The target is a thioesterase domain-containing protein from unclassified Acidobacteriota.

Target sequence: MFGMKAGKLGPGRATLTLDTGPRHSHPQGVHGGVLAALADTALAMAIFTRLPARTWISTVEMKINYLAPHQRGRLRADARVLRQGKRWAVGEVEIRNSARELVAKSLLTYSIRPHEEKG

Starting nanobody, numbered sequentially: EVQLVESGGGTVQPGGSLRLSCEVSGTISIIYEMGWDRQAPGKQRELVATINMAGIIHYADSVKGRFAISRDKDKNTVYLEMNNLKPEDTAVYYCDVMSSKPGLSDFRESWGQGTQVTVSS

All structures and binding effects here are model predictions, so experiments could show something different.

## Variant 1: I30→R and G103→L

The binder's I30, in CDR1, rests against target M1 and T41, while G103 in CDR3 has no stable contact. Put simply, the pair is predicted to make this binder stick more tightly, and it becomes the template.

The pose shifts, and R30 forms a salt bridge with target D40 and a hydrogen bond to T41. L103 finds no steady partner, so arginine's match to this polar patch is the likelier cause.

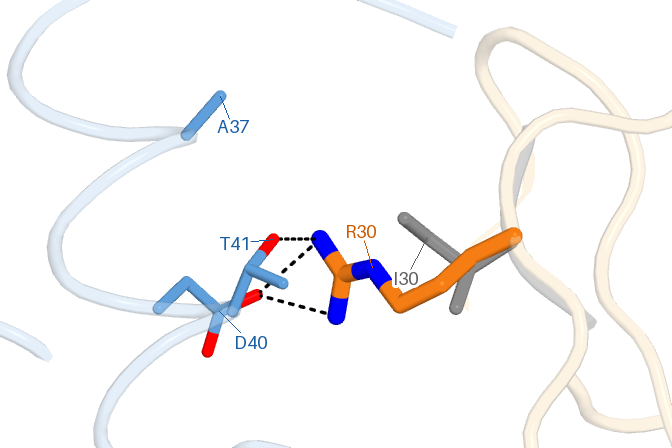
I30→R near target A37, D40 and T41, with the old binder overlaid on the new pose (old side chain gray, new orange, target residues blue). Each close-up shows one of several predicted models, with close polar atoms joined by dashes; the description keeps to bonds found in a majority of the models.

## Variant 2: I56→T and E109→R

I56 in CDR2 lies against target T49, and E109 in CDR3 hydrogen-bonds to target H115. These substitutions are strongly unfavorable for predicted binding, so the template stays.

T56 only grazes the target. R109 reaches target E117 for a salt bridge but brings positive charge close to target R54. Repulsion and lost packing probably outweigh the gain.

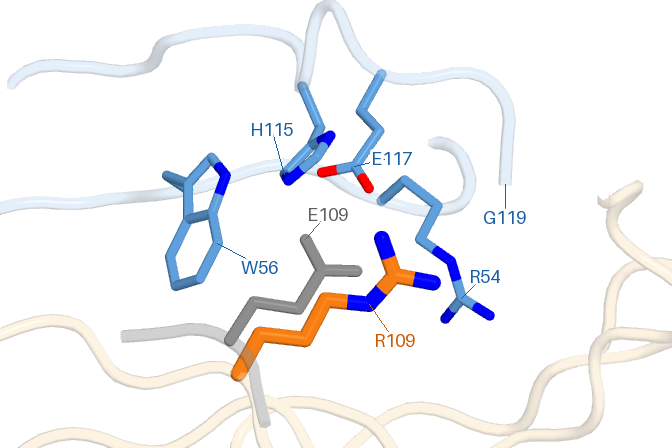
E109→R with target R54, W56, H115, E117 and G119.

## Variant 3: E33→W and N52→I

E33 in CDR1 holds target R54 through a salt bridge and a hydrogen bond to its backbone. N52 in CDR2 touches target F48 and bonds to its backbone. Taken together, the substitutions appear to disfavor modelled binding heavily and are dropped.

No reliable pose emerges. Replacing two hydrogen-bonding residues with hydrophobic ones may leave the target's backbone without partners.

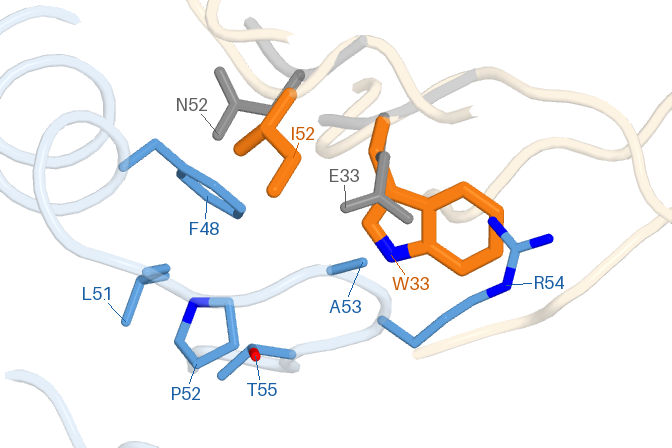
E33→W and N52→I overlaid on the template's pose, near target F48, A53 and R54.

## Variant 4: G35→A and N52→F

G35 in CDR1 makes no lasting contact, whereas N52 bonds to the backbone of target F48. The pair is predicted to make the binder hold far less tightly, and neither is kept.

The binder cannot be placed with confidence. Phenylalanine cannot supply asparagine's hydrogen bond, a plausible cause, though A35 may contribute.

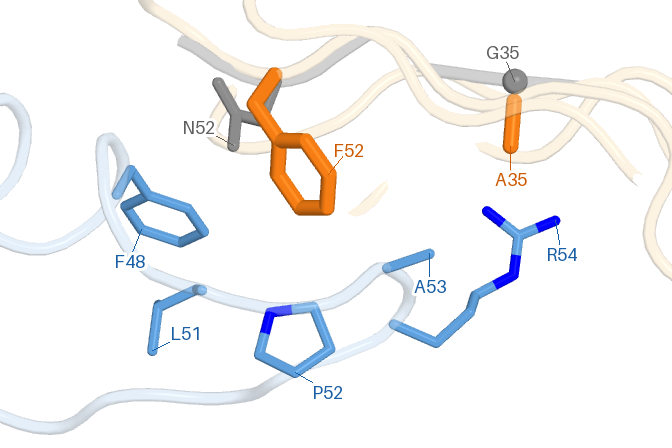
N52→F and G35→A overlaid on the template's pose, near target F48 and L51 through R54.

## Variant 5: G35→H and R108→S

G35 has no steady partner, and R108 in CDR3 only brushes target W56. This combination is highly unfavorable for computed binding and is set aside.

H35 sits just within reach of target R54, S108 still brushes target W56, and binder E33 loses its salt bridge. Histidine may crowd the residues around R54, but these small contact changes do not fully explain so large a drop.

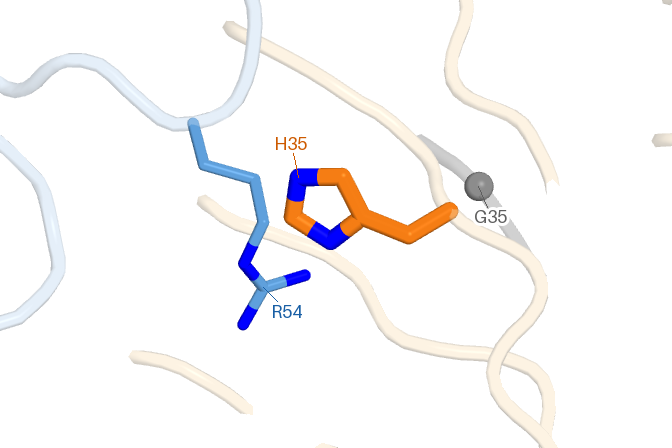
G35→H beside target R54.

## Variant 6: S29→F and F107→P

S29 in CDR1 skims target M1, and F107 in CDR3 lies against target W56 and I57. As a pair, the substitutions appear to favor binding in the model, and both enter the template.

P107 keeps both contacts, F29 lightly touches target A37, and binder M98 gains packing against target F48 and T55. Proline may stiffen CDR3 in a useful shape, although its effect is not isolated.

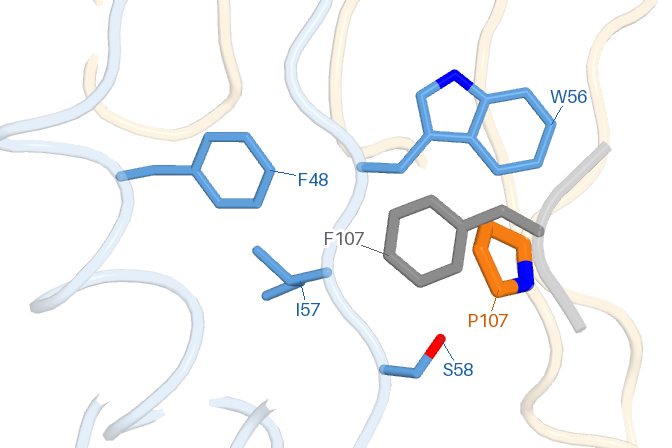
F107→P with target F48, W56, I57 and S58.

## Variant 7: E33→D and A54→F

E33 engages both the charge and the backbone of target R54. The binder's A54, in CDR2, fits against target F48 and T49. Put simply, the binder is expected to stick much less tightly, so the template stands.

D33 keeps the backbone bond but loses the salt bridge. F54 meets target A44, M45 and F48, the pose shifts, and binder R30 loses its salt bridge to target D40. The bulky ring may push the binder out of position.

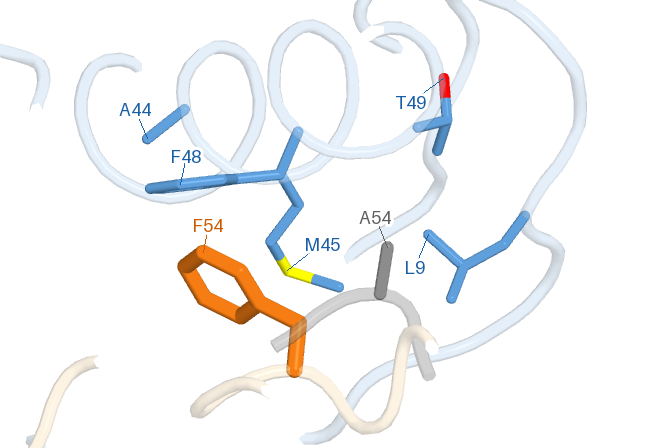
A54→F among target L9, A44, M45, F48 and T49.

## Variant 8: E33→Q and N52→T

E33 and N52 bond to the target backbone at R54 and F48, respectively. Their replacement is very unfavorable for predicted binding and is not adopted.

There is no trustworthy pose to inspect. Both new residues are polar, which suggests that polarity alone is insufficient and that shape or charge also matters.

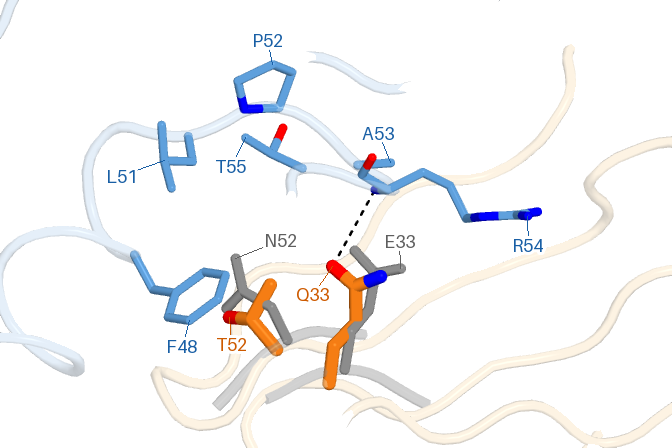
E33→Q and N52→T with target F48 and L51 through T55.

## Variant 9: N52→D and A54→L

Both binder residues touch target F48, and A54 also meets target T49. Taken together, these changes appear to disfavor computed binding sharply and are discarded.

The pose is again uncertain. Aspartate lacks the amide that can donate a hydrogen bond to a backbone carbonyl, and leucine needs more room than alanine. Either could be responsible.

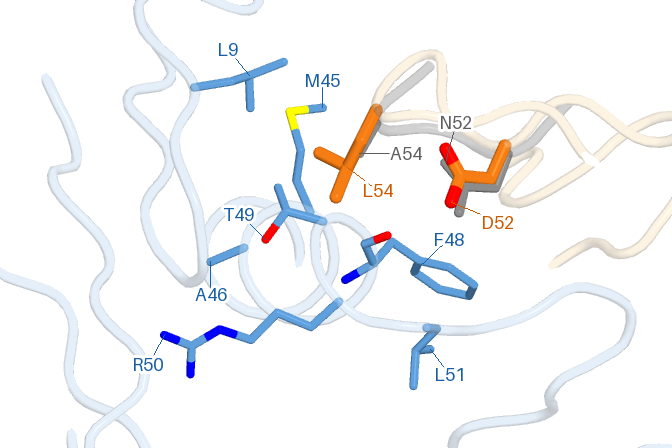
A54→L and N52→D overlaid on the template's pose, near target L9, M45, F48 and T49.

## Variant 10: M53→R and D96→T

M53 in CDR2 nestles against target A44, M45 and F48, while D96 in CDR3 forms a salt bridge with target R54. The pair is predicted to loosen binding greatly, leaving the template unchanged.

R53 retains target M45 and F48 but loses A44, and T96 hydrogen-bonds to target R54. Placing a charge on a hydrophobic patch is probably costly, though the two effects cannot be separated.

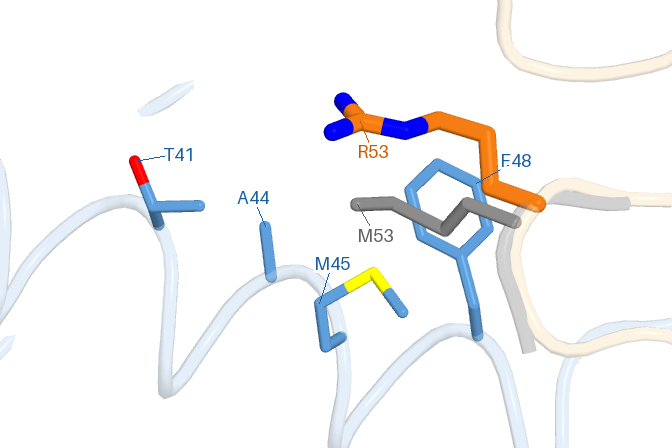
M53→R with target T41, A44, M45 and F48.

## Variant 11: E33→Q and M98→R

E33 pairs with target R54, and M98 in CDR3 contacts target F48, T55 and W56. The substitutions are strongly unfavorable for modelled binding and are not kept.

Q33 still touches R54 but loses both polar interactions. R98 puts positive charge near that arginine and bonds to target H115, which binder E109 releases. As in variant 2, repulsion from R54 is a likely contributor.

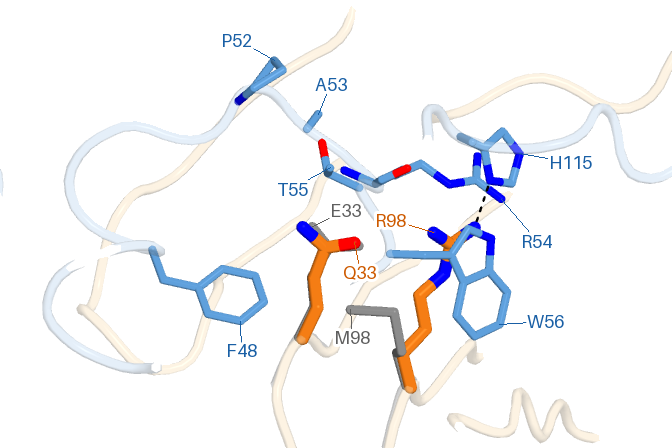
M98→R and E33→Q near target F48, R54, W56 and H115.

## Variant 12: D96→W, M98→N, P102→G and L104→F

All four lie in CDR3. D96 pairs with target R54, M98 touches target F48, T55 and W56, and neither P102 nor L104 has a steady contact. As a group, the substitutions appear to favor predicted binding, and this variant becomes the template.

F104 now lies along the target strand from T59 to M62, and W96 rests against target R54. N98 makes only slight contact, G102 has no stable partner, and binder E33 loses its salt bridge. The new strand packing, perhaps helped by glycine's flexibility, may outweigh the losses, but no single change can take the credit.

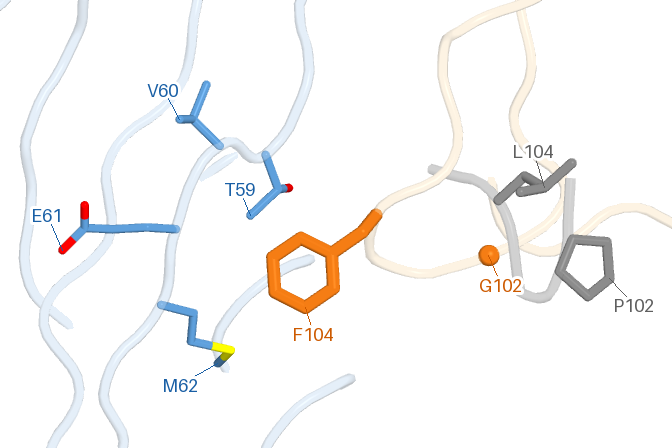
L104→F and P102→G near target T59, V60, E61 and M62, with the old binder overlaid on the new pose.

## Variant 13: Y32→D, N52→L, A54→L and E109→D

Y32 in CDR1 touches target F48 and I57, and binder N52 and A54 also meet F48. E109 engages target R54, W56 and H115. Put simply, the set is predicted to make the binder stick far less tightly, and it is dropped.

L52 loses the backbone bond, D32 sets a charge against target F48, and L54 moves onto target L9 and M45. D109 keeps its polar links but loses its packing. Disruption around F48 probably accounts for part of the decline.

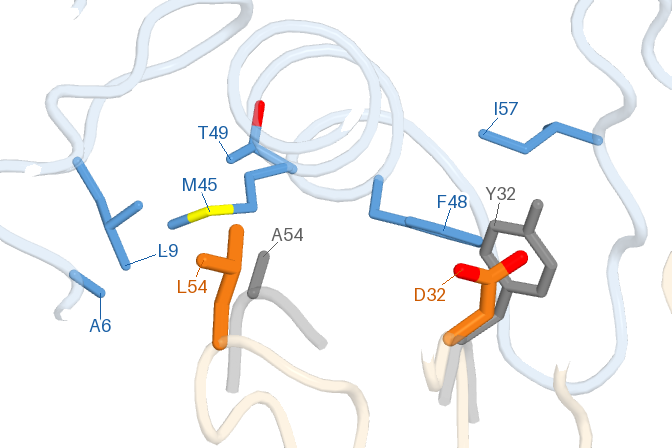
A54→L and Y32→D near target L9, M45, F48, T49 and I57.

## Variant 14: F29→S and E33→Q

In this template, F29 rests on target F2 and A37, and E33 bonds to the backbone of target R54. The pair is unfavorable for computed binding, so the template holds.

S29 has no steady contact, while Q33 touches target F48 and bonds to the backbone of target R54 and T55. Since glutamine stays engaged, lost aromatic packing at position 29 is the more apparent explanation.

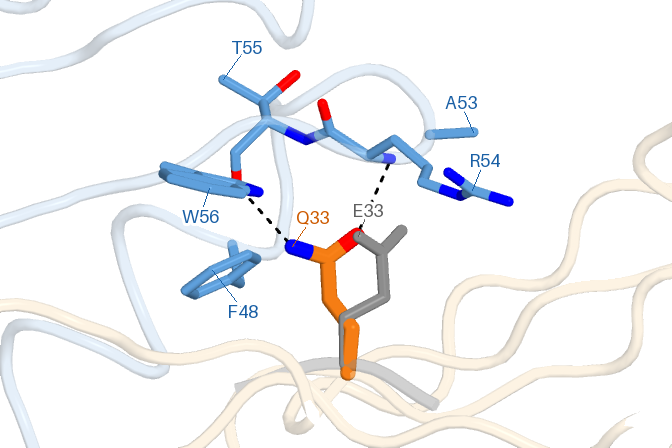
E33→Q with target F48 and A53 through W56.

## Variant 15: E33→D and A54→L

E33 holds the backbone of target R54, and binder A54 sits against target F48 and T49. Together, the changes appear to disfavor modelled binding strongly and are left out.

D33 keeps its bond. L54 adds contacts with target L9 and M45, but binder N52 loses its backbone bond and binder I56 leaves target T49. Leucine seems to gain contacts at its neighbors' expense.

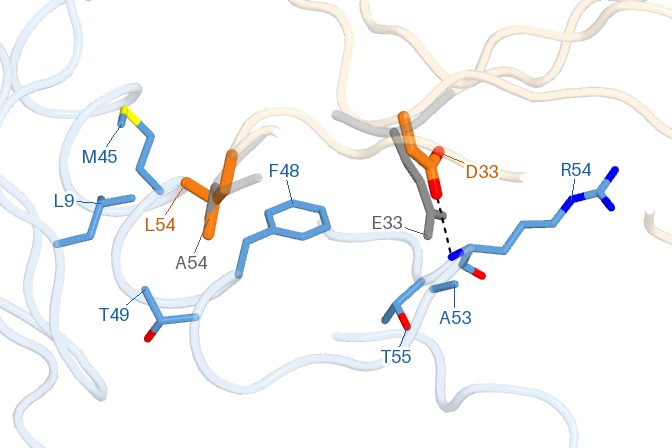
A54→L and E33→D near target L9, M45, F48, T49 and R54.

## Variant 16: N52→F, H58→N, L103→Y and F104→H

In CDR2, N52 bonds to target F48 and H58 touches target A53. In CDR3, L103 now meets target D40, and F104 covers target T59 to M62. The resulting binder is expected to hold much less tightly and is not carried forward.

No dependable pose is found, so the cause is unclear. The loss of N52, shared with several other poor variants, is a reasonable suspect.

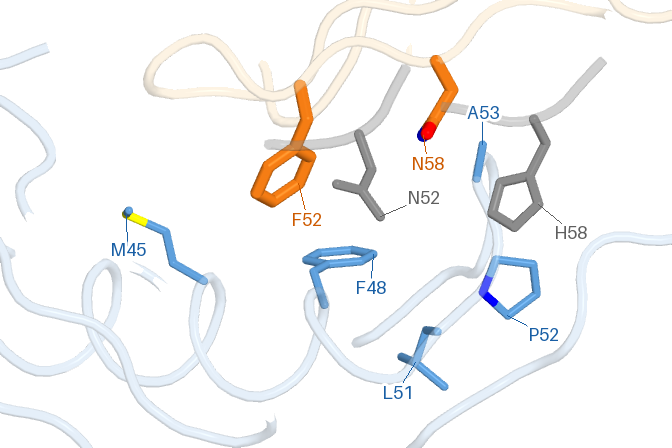
N52→F and H58→N with target M45, F48, L51, P52 and A53.

## Variant 17: A54→S and L103→M

Binder A54 contacts target F48 and T49, and L103 contacts target D40. The pair is roughly neutral for predicted binding, and the template is retained.

S54 keeps alanine's contacts, reaches target L9 and bonds to the backbone of target M45. M103 adds target A36 and bonds through its own backbone to target T59, while binder I56 loses target T49. Serine is probably small enough to fit, but extra contacts need not mean a net gain.

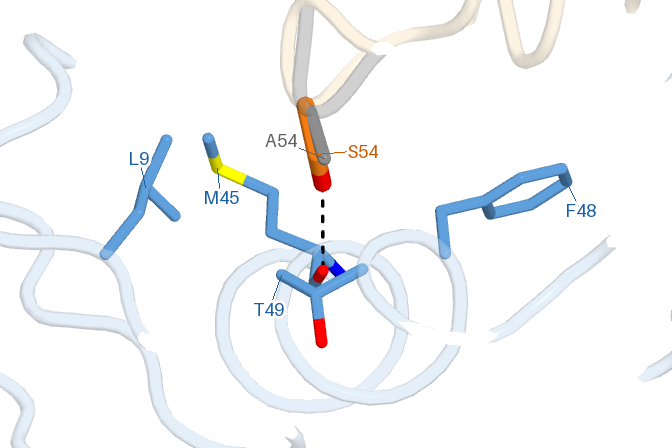
A54→S with target L9, M45, F48 and T49.

## Variant 18: W96→D and S99→F

W96 lies against target R54, while S99 in CDR3 has no stable partner. Taken together, the substitutions appear binding-neutral in the model, so the template stays.

D96 and binder E33 regain their salt bridges to R54, F99 finds no steady contact, and binder F104 loses target V60. Aromatic packing and charge pairing seem to be comparable ways for position 96 to meet this arginine.

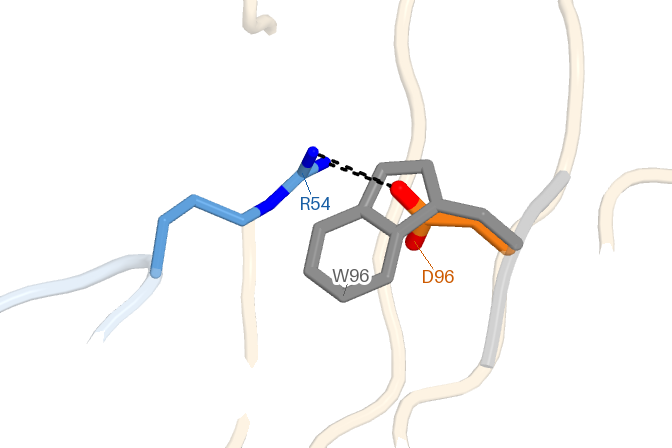
W96→D beside target R54.

## What this target wants from a binder

The best design is variant 12, which has a confidently modelled interface and is predicted to bind far better than the starting nanobody. It carries S29→F, I30→R, D96→W, M98→N, P102→G, G103→L, L104→F and F107→P.

Final sequence: EVQLVESGGGTVQPGGSLRLSCEVSGTIFRIYEMGWDRQAPGKQRELVATINMAGIIHYADSVKGRFAISRDKDKNTVYLEMNNLKPEDTAVYYCWVNSSKGLFSDPRESWGQGTQVTVSS

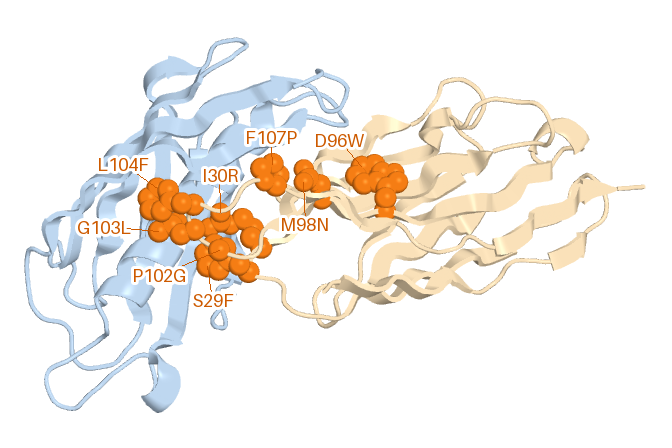
The final complex, with the target pale blue, the binder pale orange and side chains that differ from the start as orange spheres.

The predictions favor surrounding target R54 with acidic binder residues (E33, E109 and framework D37), with either tryptophan or aspartate at 96. Around target F48, they favor an aromatic Y32, the amide of N52, a hydrophobic M53 and a small residue at 54, with I56 against target T49. The preferred design also sets R30 against target D40 and T41, F29 against target F2 and A37, P107 against target W56, and F104 along target T59 to M62.

The predictions argue against positive charge near target R54, charged residues against target F48, bulk at binder position 54, and replacing binder E33, G35 or N52. Because every variant combines substitutions, these preferences are inferences, firmest where the pattern recurs, as at binder positions 52 and 54.